Side-chain substitutions in a minibinder against ribonuclease H

The starting design was a 65-residue minibinder modelled against bacterial ribonuclease H. The structures and binding effects described here are model predictions, and experiments might show something different.

Target sequence: MMDKVYIYTDGACSGNPGKGGWGCILKYRGHEKELSGYCADTTNNRMELTAAIKGLQALKKPCHVALITDSRYVQQGINEWVNGWIARGWKTASQQPVKNVDLWQQLVIERDRHLSIDWQWVKGHAGHPENERADTLATDAVKNERGLSDE

Starting binder: QSIANLSPEELRAFAKELRKMKKEVGAELFSAALTQVLGEMHPDDKFSPVAFRDELEKAIRKRQQ

In silico complex, binder last:
Amino acid sequence: MMDKVYIYTDGACSGNPGKGGWGCILKYRGHEKELSGYCADTTNNRMELTAAIKGLQALKKPCHVALITDSRYVQQGINEWVNGWIARGWKTASQQPVKNVDLWQQLVIERDRHLSIDWQWVKGHAGHPENERADTLATDAVKNERGLSDE
Amino acid sequence: QSIANLSPEELRAFAKELRKMKKEVGAELFSAALTQVLGEMHPDDKFSPVAFRDELEKAIRKRQQ
């Protein structure tokens, strides 16, 4: 059975656009690490992407990862859309610029740096303790205008 | 992002689900959540009613906290 790092992510934003926060929890062999950050003038989808990027970046070496998100945007993007975007030079099928291309490009870099990533979707606010903890990290970062990972 | 991919039966079921959510949570909260989700929809190839519903429920629940 393969040892995996579990990364639980969530984003929050008070508007569209508005004050945002991201949170993630990394679990490996009984150890836990909590990360969070604040971003003024952002969107929820950007914070969901940022949470995934920051979680993966925290791993200094390539790993086998299970990444858990409650974002259908992240799940559909990585599983359904991103290969087409790359093939089209970061354009949609309708030749429109890909939204949030800066973060999608970063996420693809992190994906490709690791040995494997199992992208799992869970229903948000449905009794998944680590997802709810990641949500709290994100929403606290918005409230405090400062995350755990900010100076 | 086109709901034209749905059959008439699927459209009716989807609309019914949205009306039920609106009655349950109230028009003001529902409208705010819906506006958020619509404003962030990706202009990609295929509308997914399941994914849309999941995002809308998430937005509603965050606003109820």

The binder's third helix laid a row of charged side chains against opposite charges on the target. In helix 2, binder Glu40 hydrogen-bonded to target Thr43 and the neighboring backbone, while the loop between these helices lay against target Trp85 and Thr92.

Round 1. K58H replaced a helix 3 lysine that formed salt bridges with target Glu48 and Asp70. The predicted effect was negative, and the variant could not be placed reliably on the target. Histidine is shorter and mostly neutral, so it probably served that acidic pair poorly.

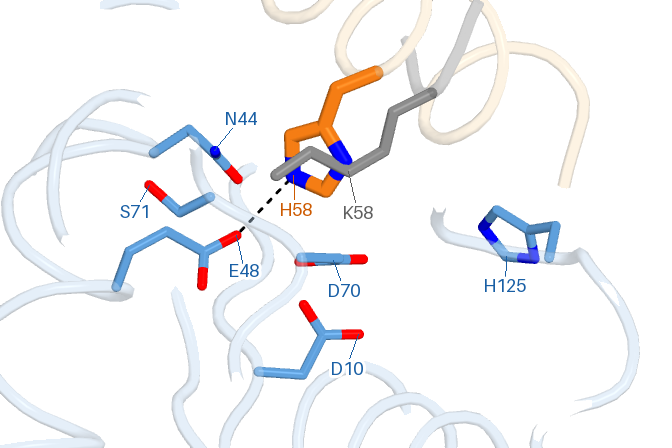
K58H near target Glu48 and Asp70, with the old side chain in gray, the new one in orange and target residues in blue. Here and below, any dashes link polar atoms that lie close in one sampled model; a bond that most other predictions lack is treated as absent in the text.

Round 2. D54R reversed the charge of a helix 3 aspartate that paired with target Arg72 and rested against Trp121. Computed binding went down. No dependable pose emerged, but repulsion between the two arginines was a plausible cause.

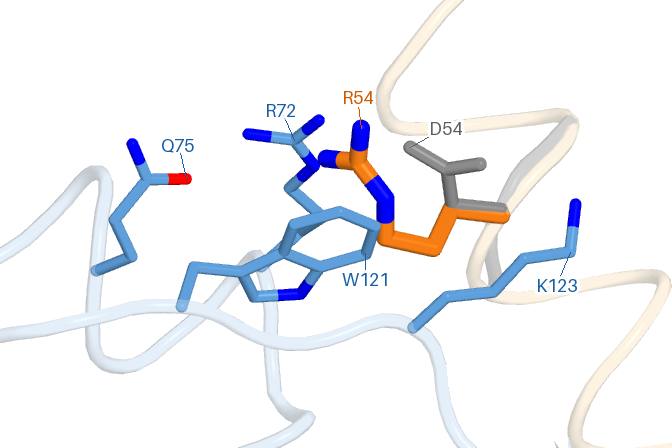
D54R overlaid on the earlier design's pose, beside target Arg72, Trp121 and Lys123.

Round 3. G39S added a side chain in helix 2, where glycine only grazed target Asn16 and Lys99. The variant was predicted to bind much more tightly and became the working design. Serine hydrogen-bonded to target Asn16 and, through its backbone, to Lys99, while the adjoining loop gained contacts. The small polar group likely helped secure this end of the helix.

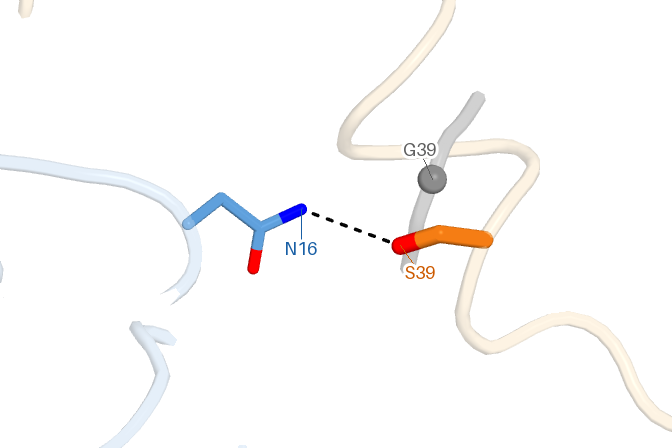
G39S beside target Asn16.

Round 4. D45M changed a loop aspartate that lay against target Trp81 and Trp85 and hydrogen-bonded to the latter. The predicted effect was strongly negative. Without a trustworthy pose, the cause was uncertain, though the loop may have depended on that hydrogen bond.

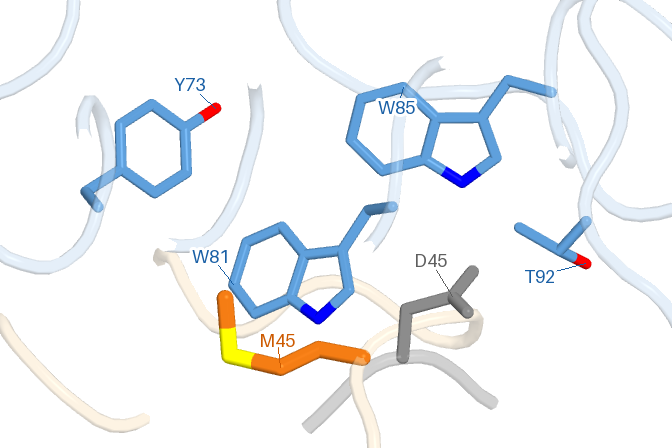
D45M superimposed on the earlier design's pose, near target Trp81 and Trp85.

Round 5. K62I removed a helix 3 lysine that bridged target Asp10 and Asp135 and bonded to the Gly11 backbone. Computed binding fell sharply. Isoleucine touched only target Asn44, apparently a poor trade for a positive charge between two carboxylates.

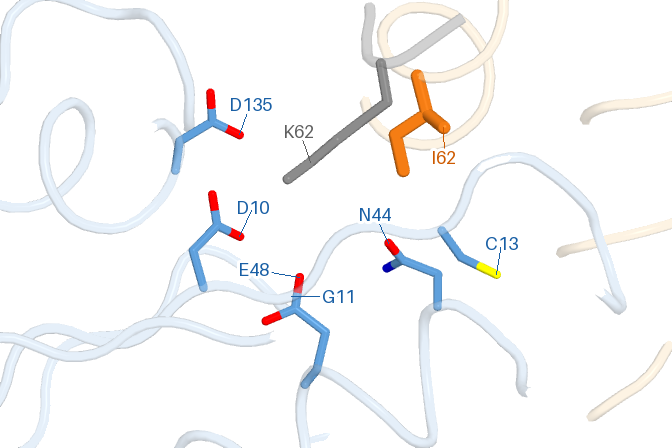
K62I among target Asp10, Asn44 and Asp135.

Round 6. D54R was applied to the design carrying Ser39, where the aspartate still met target Arg72 and Trp121. This variant was predicted to bind far more weakly. Its placement was again unresolved, and turning a salt bridge into a meeting of like charges remained the likely problem.

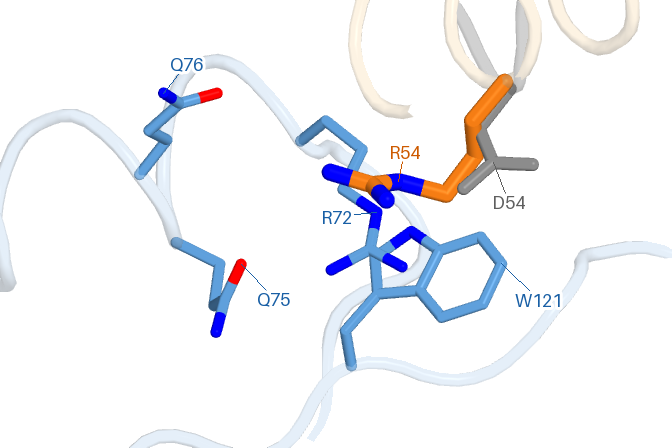
D54R laid onto the earlier design's pose, near target Arg72 and Trp121.

Round 7. H42E replaced a loop histidine nestled among target Tyr73, Trp85, Val98 and Lys99. Computed binding went up, and the substitution was carried forward. Glutamate kept the contacts with target Trp85 and Lys99, including a hydrogen bond to the lysine's backbone, and its charge may have suited that neighbor. Nearby, binder Asp45 lost its hold on target Trp81 and Trp85.

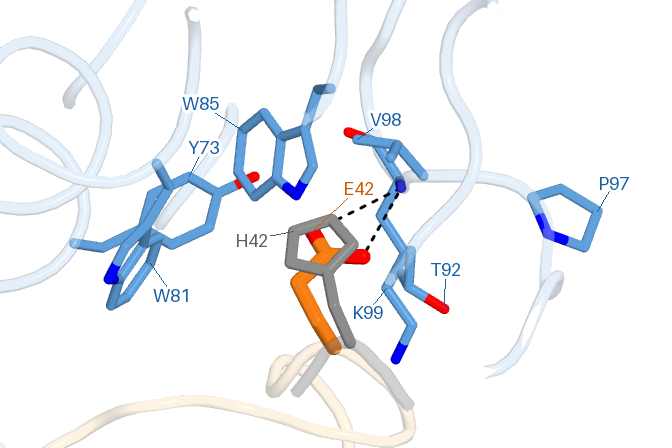
H42E with target Tyr73, Trp85, Val98 and Lys99.

Round 8. R61K shortened a helix 3 side chain that leaned on target His125, close to the like charge of Lys123. Predicted binding was essentially unchanged. Lysine preserved both the charge and the histidine contact, suggesting that arginine offered nothing special here.

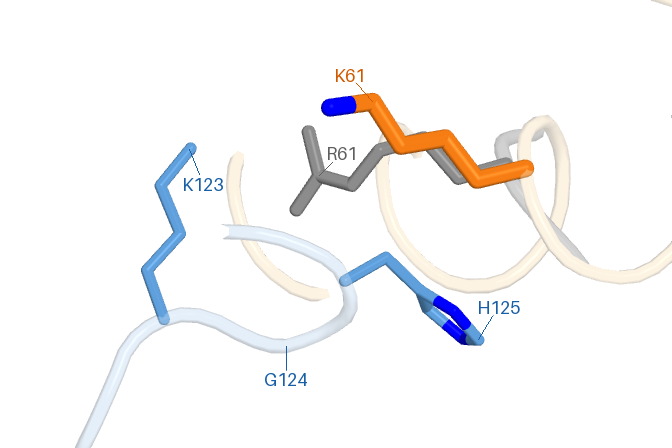
R61K beside target Lys123 and His125.

Round 9. D44Y swapped out a loop aspartate that hydrogen-bonded to target Thr92 and the backbone of Ala93 and Ser94. The predicted effect was negative by a wide margin. Tyrosine lay against target Trp81 instead, and binder Phe47 lost touch with target Arg72 and Tyr73. The ring probably cost the loop a polar anchor and disturbed its packing.

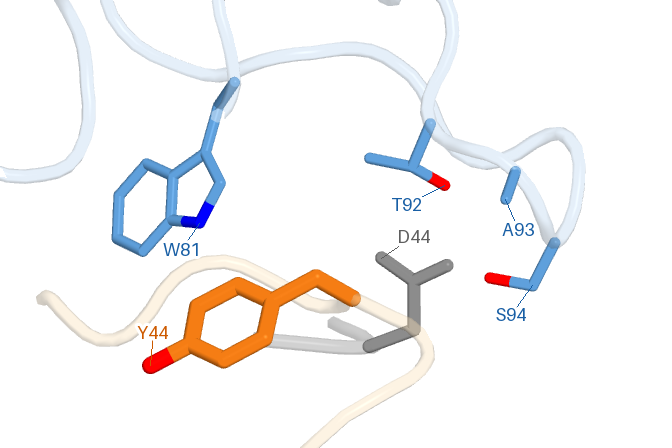
D44Y near target Trp81, Thr92, Ala93 and Ser94.

Round 10. E42F put an aromatic ring where the loop glutamate met target Trp85 and Lys99. Computed binding went down steeply. Phenylalanine also reached target Tyr73 and Trp81 but could not hydrogen-bond to the Lys99 backbone. That bond, or the negative charge, seemed to matter more than extra packing.

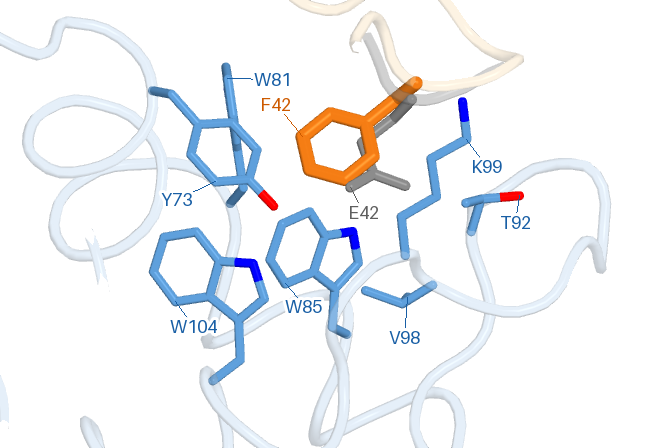
E42F among target Tyr73, Trp81, Trp85 and Lys99.

Round 11. F47Q replaced a loop phenylalanine seated against target Arg72, Tyr73, Gln76 and Trp81. The result was predicted to bind much more weakly. Glutamine merely brushed target Gln76, suggesting that this patch needed a broad nonpolar face to cover it.

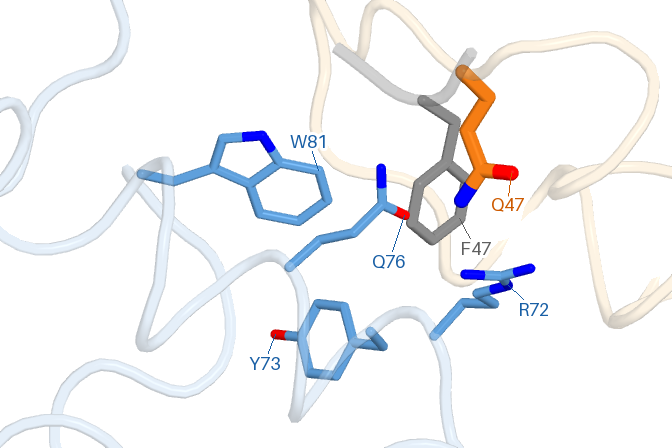
F47Q with target Arg72, Tyr73, Gln76 and Trp81.

Round 12. K46D reversed the charge of a loop lysine resting on target Trp81. The predicted effect was about neutral, so the lysine stayed. The new aspartate hardly reached that ring, but binder Asp45 regained contact with target Trp81 and Trp85, perhaps offsetting the loss.

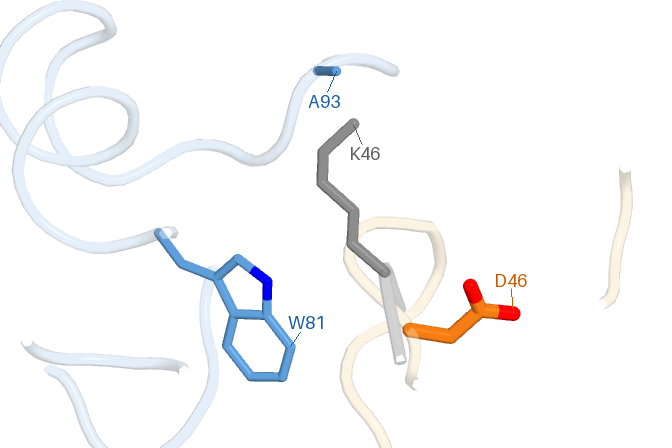
K46D near target Trp81 and Ala93.

Round 13. D54S put a small neutral residue in place of the helix 3 aspartate facing target Arg72 and Trp121. Computed binding dropped a long way. Serine retained only the tryptophan contact, and binder Glu57 lost its salt bridge to target Lys123. Since serine and arginine both fared poorly, the negative charge itself probably mattered.

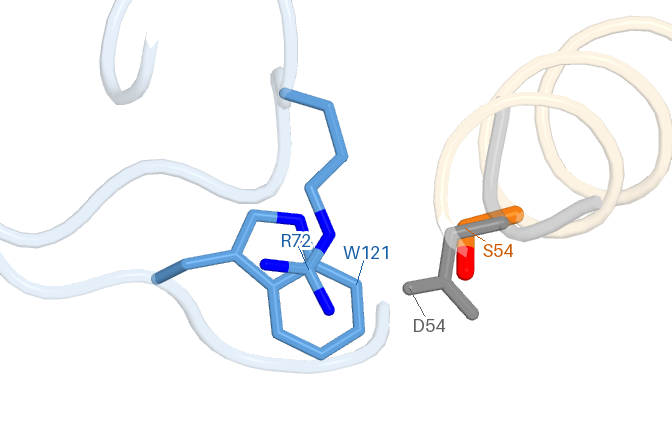
D54S beside target Arg72 and Trp121.

Round 14. S39Q lengthened the helix 2 residue bonded to target Asn16 and Lys99. Computed binding held roughly steady, and serine was retained. Glutamine made the same hydrogen bonds, so a polar group appeared to count for more than its exact reach.

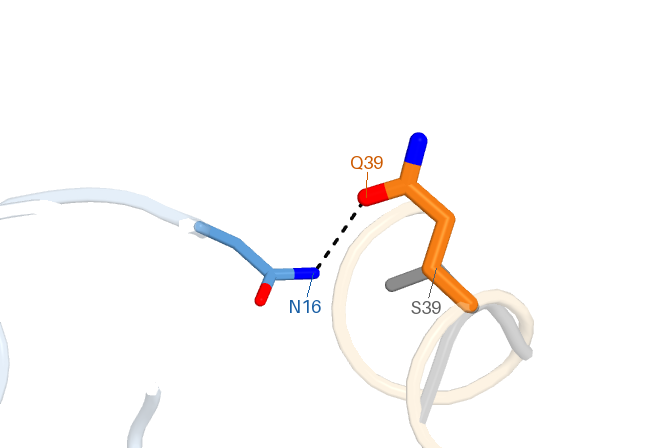
S39Q beside target Asn16.

Round 15. D45M was made in the design carrying Glu42, where the loop aspartate had no stable contact with the target. The predicted effect was positive, and methionine joined the working design. It spread across target Tyr73, Gln76, Gly77, Trp81 and Trp85, a largely aromatic patch suited to a flexible nonpolar chain, while binder Asp44 picked up a hydrogen bond to target Trp85. Only H42E separated this background from that of round 4. By releasing binder Asp45, it had apparently made that residue replaceable.

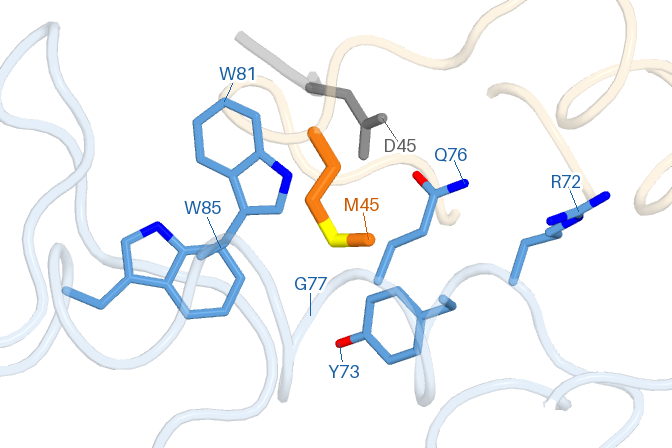
D45M among target Tyr73, Gln76, Gly77, Trp81 and Trp85.

Round 16. F52L trimmed a helix 3 phenylalanine that made no lasting contact with the target. The variant was predicted to bind more weakly. Leucine made none either, so direct contacts did not explain the result. Binder Glu40 shifted its interactions with target Asn44 and Asn45, possibly reflecting altered packing within the binder.

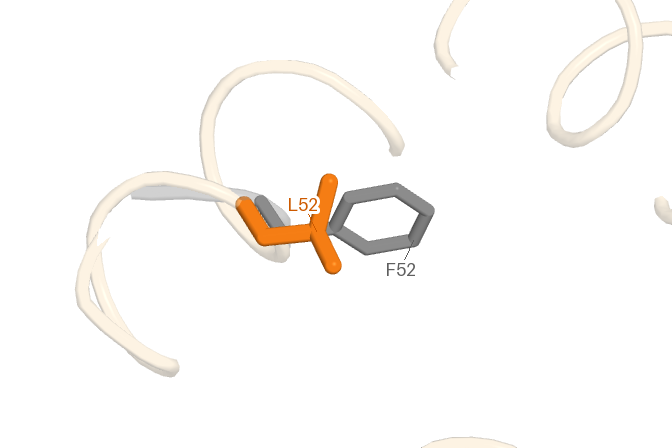
F52L, with no target residue close enough to be drawn.

Round 17. E42W replaced the loop glutamate, which now touched target Trp85 and Val98 and still bonded to the Lys99 backbone. Computed binding went far down, and no reliable pose was found. As with phenylalanine, a bulky, largely nonpolar ring was probably a poor stand-in for that hydrogen bond.

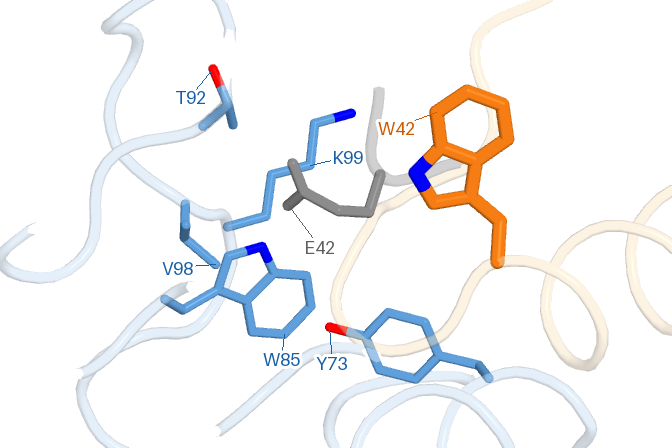
E42W overlaid on the earlier design's pose, near target Trp85, Val98 and Lys99.

Round 18. E55M changed a helix 3 glutamate that lay against target Arg72 and hydrogen-bonded to its backbone. A large negative effect was predicted. Methionine found no steady partner, and contacts shifted along the binder's loop. The glutamate had likely helped hold the helix in position.

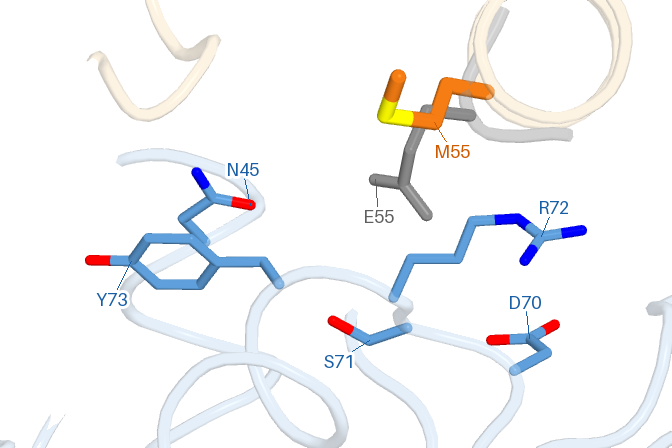
E55M near target Ser71, Arg72 and Tyr73.

Round 19. M45Y exchanged the loop methionine covering the patch around target Tyr73, Trp81 and Trp85. Computed binding went down. Tyrosine made no consistent contact, and binder Asp44 lost its grip on both tryptophans. A rigid ring presumably could not settle where the flexible chain had.

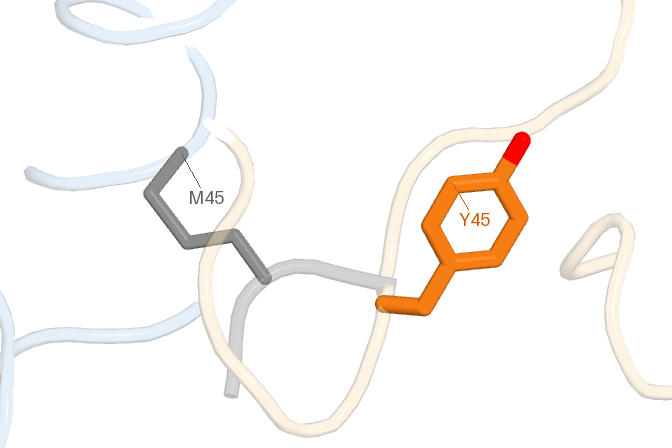
M45Y with the old binder laid onto the new pose and no target residue near enough to be drawn.

The best design overall was G39S/H42E/D45M. It was predicted to bind much more tightly than the start, with a confidently modelled interface.

Final binder: QSIANLSPEELRAFAKELRKMKKEVGAELFSAALTQVLSEMEPDMKFSPVAFRDELEKAIRKRQQ

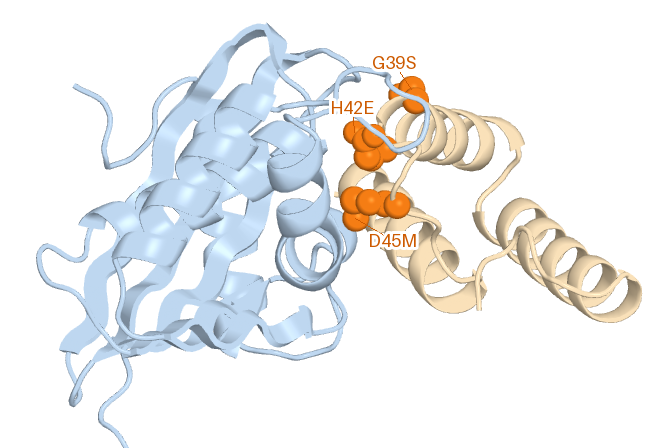
The whole final complex, with the target in pale blue, the binder in pale orange and side chains that differ from the start as orange spheres.

Against this target, the predictions favored matched charges along binder helix 3: Asp54 facing target Arg72 and Lys123, Lys58 facing target Glu48 and Asp70, and Lys62 facing target Asp10 and Asp135. They also favored polar anchors on the binder, namely serine or glutamine at 39 for target Asn16, and carboxylates at 42, 44 and 55 that could bond to the target's backbone. Binder Glu40 made similar bonds but was never varied.

Nonpolar side chains were favored at the target's aromatic patch, where the binder did best with Phe47 and, once Glu42 was present, a flexible Met45. Binder positions 46 and 61 tolerated the substitutions tried. The predictions argued against stripping the paired charges from helix 3, shrinking binder Phe52 to leucine, or putting large aromatic rings at loop positions 42, 44 and 45, even with the target's tryptophans close by.